# Side-chain swaps in a minibinder against a plant eL8/eL30/eS12/Gadd45 domain protein

The target is a ribosomal protein eL8/eL30/eS12/Gadd45 domain-containing protein from Embryophyta.

Target sequence: MAPVKKAKKSTESINNRLALVMKSGKYTLGYKTVLRSLRSSKAKLVMIANNCPPLRKSEIEYYAMLAKVGVHHFSGSNVDLGTACGKYFRVCCLSIIDPGDSDIIKSMPGEQ

Starting binder sequence: QSLAEKYQALQEKVRRSRRLRRLVRRRLARIFGLPVTDDDLYREMEAGRNNPAFQRAFYRFLRAVIQSQ

Predicted starting complex, target first:
């Protein structure tokens, strides 16, 4: 048994946790739908790619802070985030509405 | 210059400029999905007066709006 991926929650990658959300949870991708999920109090965690336009990023961060929703700044680009979501398109930001079987929210509450 | 001083200066710049207020209101209306008045904006600028995290977040937002010009 490989000790890295099967041993502990703390060693599980963000990409694996996100993939499980995509399979078992509920989410929305993109700037407008992320804002909508924040307004409707459905968002539990927001993720923003490292190349999200600064204005768009600041707007999401501000509203997430008001809604008391954590923000995780993904270390990769919108290409990397899209790939992590199992998508063929770039994802600049996303909102997790229901983590499903994933522990992503417990392990990464995000910046308040 | 401290963050608090930078924030106060930026707020004053926005308060004194009808153009900047209009830009900021437009972005706030977009993120809230509701019309935003100057009075709403002044309330937002005063919000979290005793909360540095709110001040930092709104400062970054104001700066980003202005820099998007």
């Amino acid at each position: 048994m490989a000790p890295v991926k099967k041993a502990k929650k703390s060693t599980e990658s963000i990409n694996n946790r996100l993939a499980l959300v995509m399979k078992s949870g509920k989410y929305t991708l993109g700037y407008k739908t992320v804002l909508r999920s924040l307004r409707s109090s459905k968002a539990k965690l927001v993720m923003i790619a490292n190349n999200c336009p600064p204005l768009r990023k600041s707007e999401i961060e501000y509203y997430a802070m008001l809604a008391k929703v954590g923000v995780h700044h993904f270390s990769g680009s919108n290409v990397d985030l899209g790939t992590a979501c199992g998508k063929y398109f770039r994802v600049c930001c996303l909102s997790i509405i229901d983590p499903g079987d994933s522990d992503i929210i417990k392990s990464m509450p995000g910046e308040q | 210059q401290s963050l608090a001083e930078k924030y106060q200066a930026l707020q004053e710049k926005v308060r004194r400029s009808r153009r900047l207020r209009r830009l900021v209101r437009r972005r706030l209306a977009r993120i809230f999905g509701l019309p935003v008045t100057d009075d709403d904006l002044y309330r937002e600028m005063e919000a979290g007066r005793n909360n540095p995290a709110f001040q930092r977040a709104f400062y970054r937002f104001l700066r980003a709006v202005i820099q998007s010009q």

All structures and binding outcomes here are computed predictions, not measurements.

## 1. F to L at position 32

The predicted effect of swapping the binder's F to L at position 32, judged against the starting design, is a reduction in binding. From helix 2, F32 rests against target Y63 and L66, whereas leucine reaches only Y63. The larger ring probably spans this hydrophobic patch better, and F32 stays.

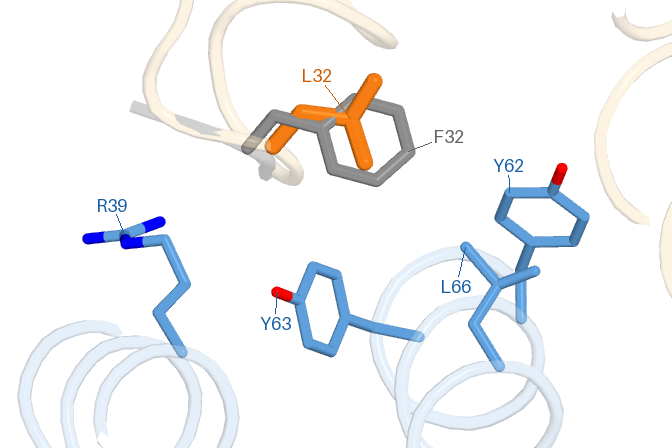
F to L at position 32, with the old side chain gray, the new one orange, and target R39, Y62, Y63 and L66 blue. Throughout, dashed lines are the polar contacts of just the one model drawn; the text counts only contacts that most of the models share.

## 2. I to A at position 31

Predicted affinity with I to A at position 31 is severely compromised. In helix 2, I31 contacts target L35, E59 and Y62 and makes a backbone hydrogen bond to R39. The alanine variant has no reliable bound arrangement, plausibly because a methyl group fills too little space.

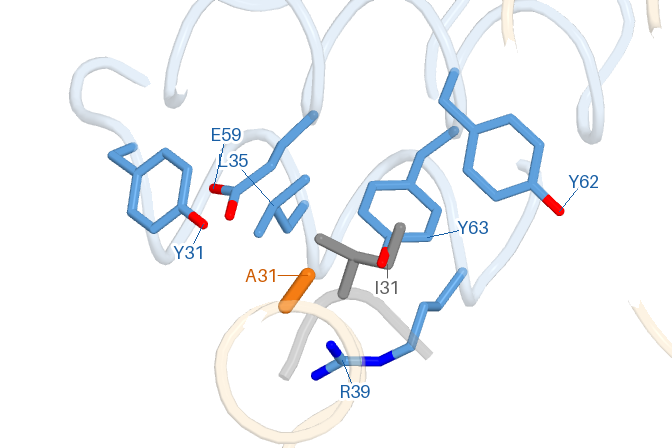
I to A at position 31, among target L35, R39, E59, Y62 and Y63.

## 3. R to P at position 30

It seems that R to P at position 30 is highly unfavorable to modelled binding. R30 lies against target Y31, near the like-charged K32, and makes a backbone hydrogen bond to R39. With proline, the binder's placement becomes uncertain. Lacking an amide hydrogen, proline probably disrupts helix 2.

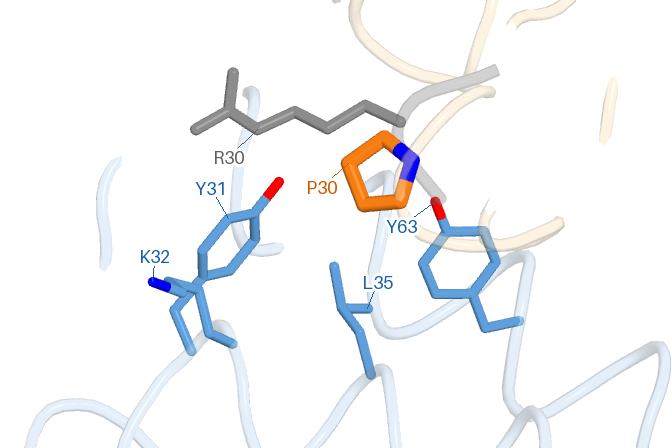
R to P at position 30, beside target Y31, K32, L35 and Y63.

## 4. I to V at position 31

Consider I to V at position 31. Relative to the running best, still the starting design, predicted affinity is raised. Valine keeps the backbone hydrogen bond to target R39 and the contact with E59, while exchanging L35 and Y62 for Y63. Shorter but still branched, it may sit more comfortably here. This variant becomes the running best.

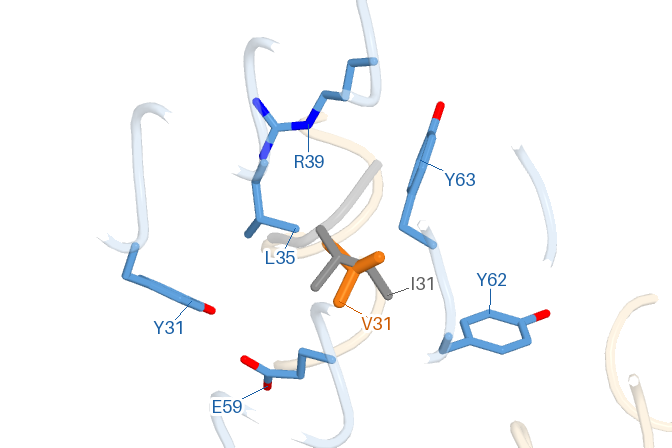
I to V at position 31, among target L35, R39, E59, Y62 and Y63.

## 5. F to A at position 54

With F to A at position 54 applied, binding is expected to be roughly maintained. In helix 4, F54 touches target Y62, M65 and L66, while alanine retains only M65. The ring therefore seems to bring little net benefit despite its contacts. The swap is not carried forward.

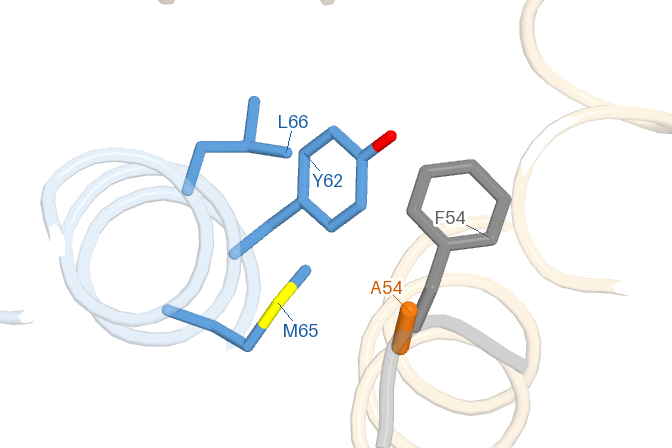
F to A at position 54, facing target Y62, M65 and L66.

## 6. V to Y at position 31

Judged against the running best, the computed effect of V to Y at position 31 is a reduction in binding. The new tyrosine reaches target L35, L38 and R39 and adds a hydrogen bond to the R39 backbone, but gives up E59. Although binder F61 gains target Y62, binder R30 loses its hydrogen bond to R39 and binder F32 loses Y63. The bulky ring probably displaces its neighbors, and V31 stays.

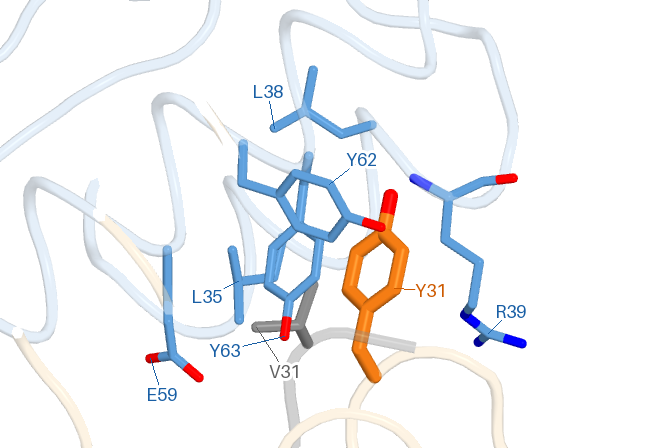
V to Y at position 31, among target L35, L38, R39, E59 and Y63.

## 7. R to V at position 27

Predicted affinity with R to V at position 27 is essentially unaltered. This helix 2 residue still touches target L55 and E59, but its salt bridge to E59 disappears. Binder R30 takes over that bridge and binder F61 gains target S58 and Y62, which may compensate. The running best keeps R27.

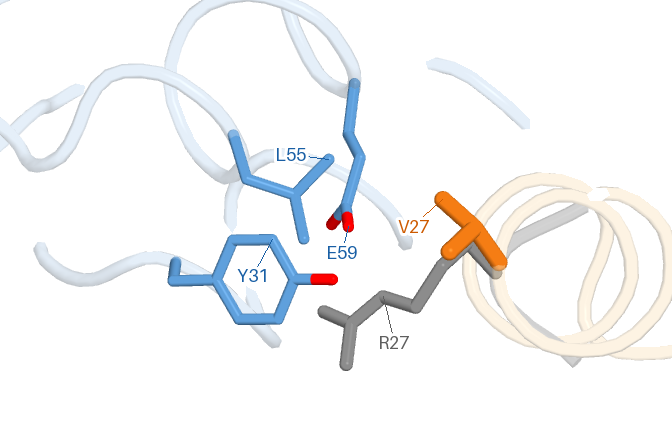
R to V at position 27, near target Y31, L55 and E59.

## 8. A to F at position 64

Placed in the running best, A to F at position 64 appears unfavorable to predicted binding. In helix 4, A64 meets target L55, and phenylalanine adds P54. The extra contact does not explain the decline, though crowding is possible. Alanine is retained.

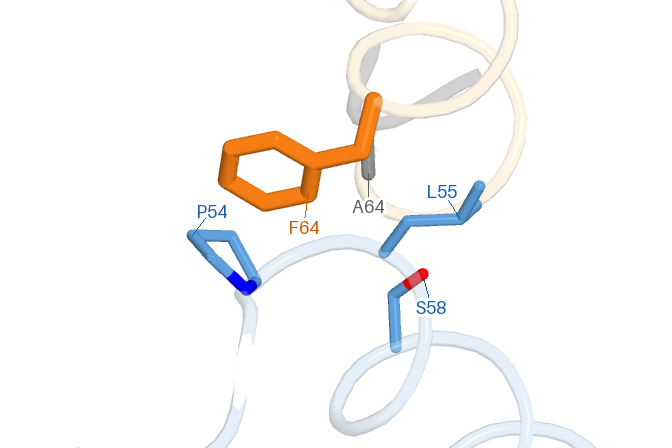
A to F at position 64, beside target P54, L55 and S58.

## 9. R to P at position 60

Consider R to P at position 60, for which computed affinity is lowered. R60 only grazes target S58 and E61, and proline still brushes S58. Since so little contact is lost, distortion of helix 4 is the likelier cause. The swap is dropped.

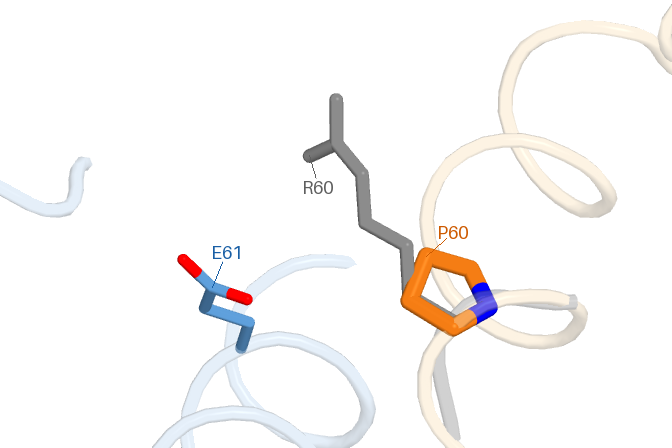
R to P at position 60, near target E61.

## 10. R to Y at position 30

With R to Y at position 30 applied, predicted binding is about the same. Tyrosine preserves the contact with target Y31 and the backbone hydrogen bond to R39, and adds L35. Binder R27 also gains a hydrogen bond to target Y31. The position evidently accepts a large uncharged residue, but the additions bring no clear advantage and R30 stays.

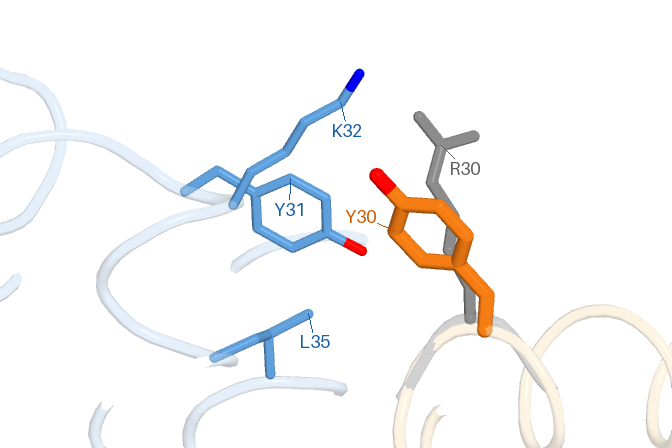
R to Y at position 30, beside target Y31, K32 and L35.

## 11. F to G at position 61

The modelled effect of F to G at position 61 is a large reduction in binding. F61 lies against target E59, and the glycine variant cannot be placed with confidence. Glycine removes the side chain and tends to loosen helices, so lost packing and a less stable helix 4 may both contribute.

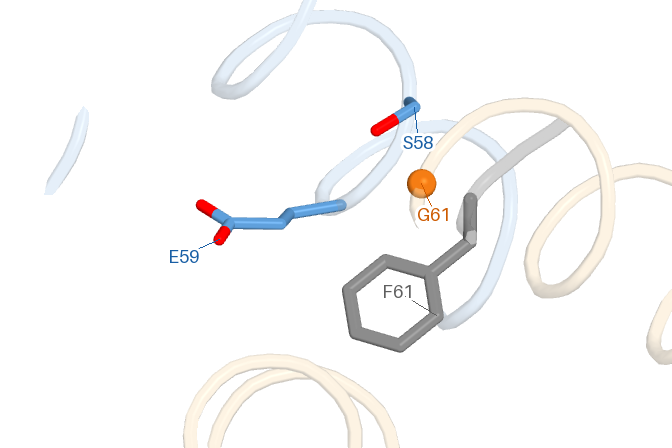
F to G at position 61, overlaid on the earlier design's pose, with target S58 and E59.

## 12. V to Y at position 65

Expected affinity with V to Y at position 65 is heavily compromised. In helix 4, V65 contacts target L55, whereas the tyrosine variant yields no dependable complex. Together with step 8, this suggests that aromatic bulk fits poorly opposite L55.

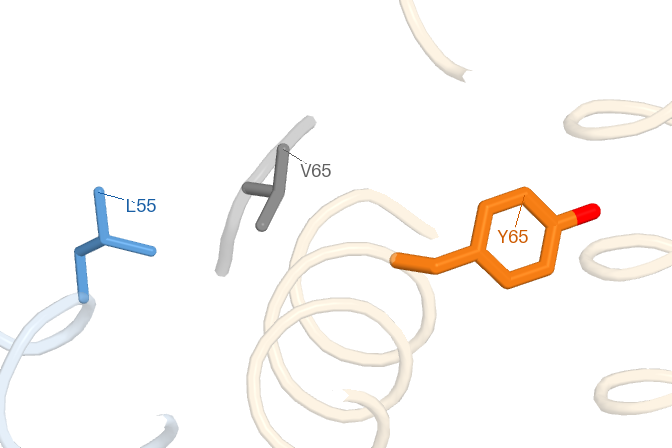
V to Y at position 65, overlaid on the earlier design's pose, with target L55.

## 13. V to H at position 31

It seems that V to H at position 31 is strongly unfavorable to predicted binding. Valine sits against target E59 and Y63 with its backbone bonded to R39, but histidine leaves the binding mode unresolved. A larger, polar ring may suit neither the shape nor the chemistry of this site.

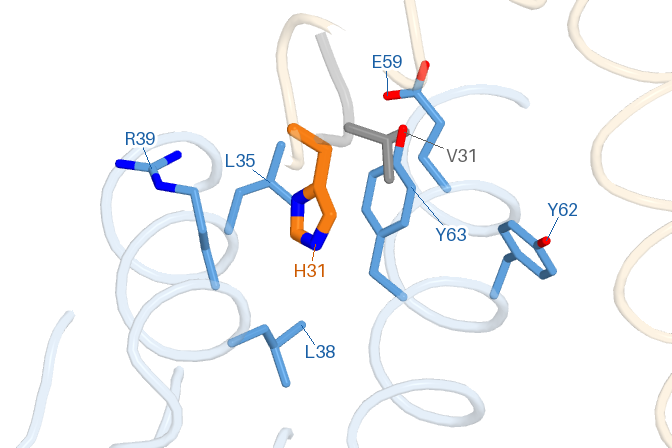
V to H at position 31, among target L35, L38, R39, E59 and Y63.

## 14. V to F at position 31

Consider V to F at position 31. Relative to the running best, predicted affinity is sharply lowered. Phenylalanine touches target L38, R39 and Y63 but loses E59 and the backbone hydrogen bond to R39. Binder F32 and F54 lose target Y63 and L66 respectively, although binder F61 gains Y62. Hydrophobicity alone seems insufficient, and tyrosine's hydrogen bonds may explain its milder penalty in step 6.

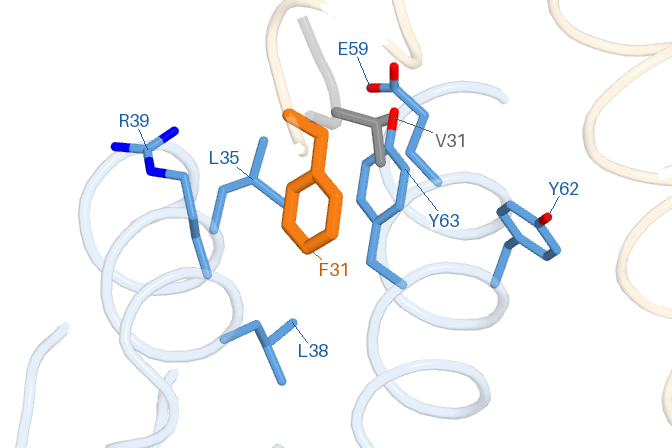
V to F at position 31, among target L35, L38, R39, E59 and Y63.

## 15. F to R at position 54

With F to R at position 54 applied, binding is predicted to be enhanced. Arginine keeps target M65 and L66, loses Y62 and forms no salt bridge of its own, so its contacts do not explain the gain. Its long stem may supply packing while its charged tip faces solvent; step 5 already suggests that the ring is dispensable. R54 joins V31 in the running best.

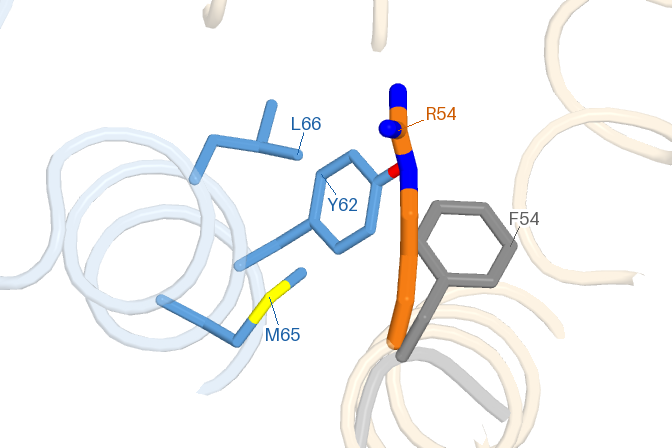
F to R at position 54, facing target Y62, M65 and L66.

## 16. E to R at position 44

Judged against the new running best, the predicted effect of E to R at position 44 is about neutral. From helix 3, E44 leans on target Y62 and hydrogen bonds to it, while arginine only skims Y62 and L66. Binder F32 gains contact with Y62, perhaps offsetting the loss. E44 is kept.

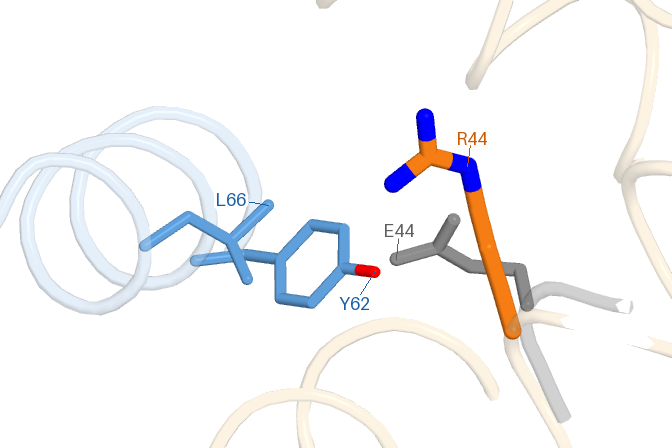
E to R at position 44, near target Y62 and L66.

## 17. F to S at position 32

Computed affinity with F to S at position 32 is compromised. In the running best, F32 covers target Y63 and L66 and makes a backbone hydrogen bond to R39. Small, polar serine has only glancing contact with R39 and Y63. As in step 1, the patch seems to prefer a broad hydrophobic ring, and F32 stays.

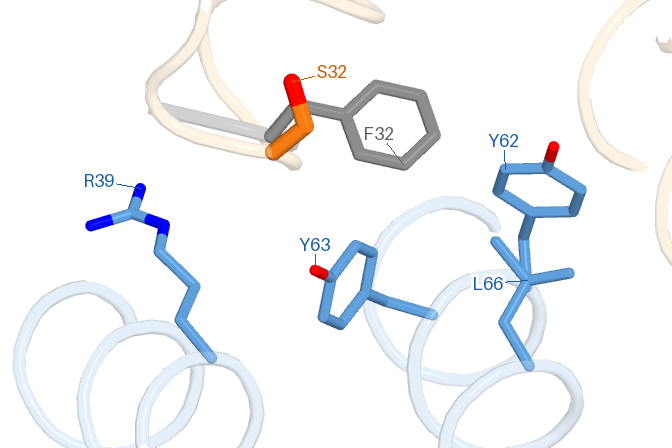
F to S at position 32, beside target R39, Y62, Y63 and L66.

## What the predictions favor

The overall best design comes from step 15 and carries I to V at position 31 and F to R at position 54. Its predicted binding is far better than that of the starting design, and its interface is modelled with confidence.

Final binder sequence: QSLAEKYQALQEKVRRSRRLRRLVRRRLARVFGLPVTDDDLYREMEAGRNNPARQRAFYRFLRAVIQSQ

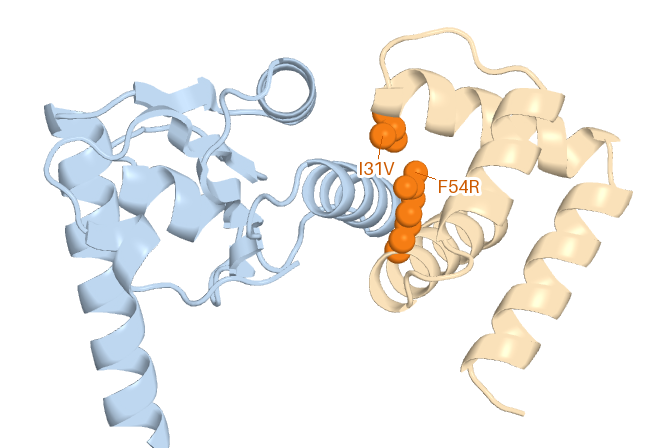
The final complex, with the target pale blue, the binder pale orange, and the swapped side chains V31 and R54 as orange spheres.

The predictions favor a binder whose helices 2 and 4 cover the target's helical surface from L55 to L66, while the backbone at binder positions 30 to 32 hydrogen bonds to target R39. Position 31 is especially selective: compact, branched valine does best, isoleucine is workable, and alanine and every ring tried do worse. Phenylalanine is preferred at position 32, over target Y63 and L66, and at position 61, against target E59, although glycine is the only alternative tried there. Opposite target L55, the small hydrophobic A64 and V65 are favored, and at position 54 arginine outperforms phenylalanine.

Binder positions 27, 30 and 44 each tolerate a change of charge, possibly because neighbors supply replacement contacts. The predictions argue against proline or glycine in the interface helices, smaller residues at position 32, and aromatic bulk at positions 31, 64 and 65, even where that bulk adds contacts.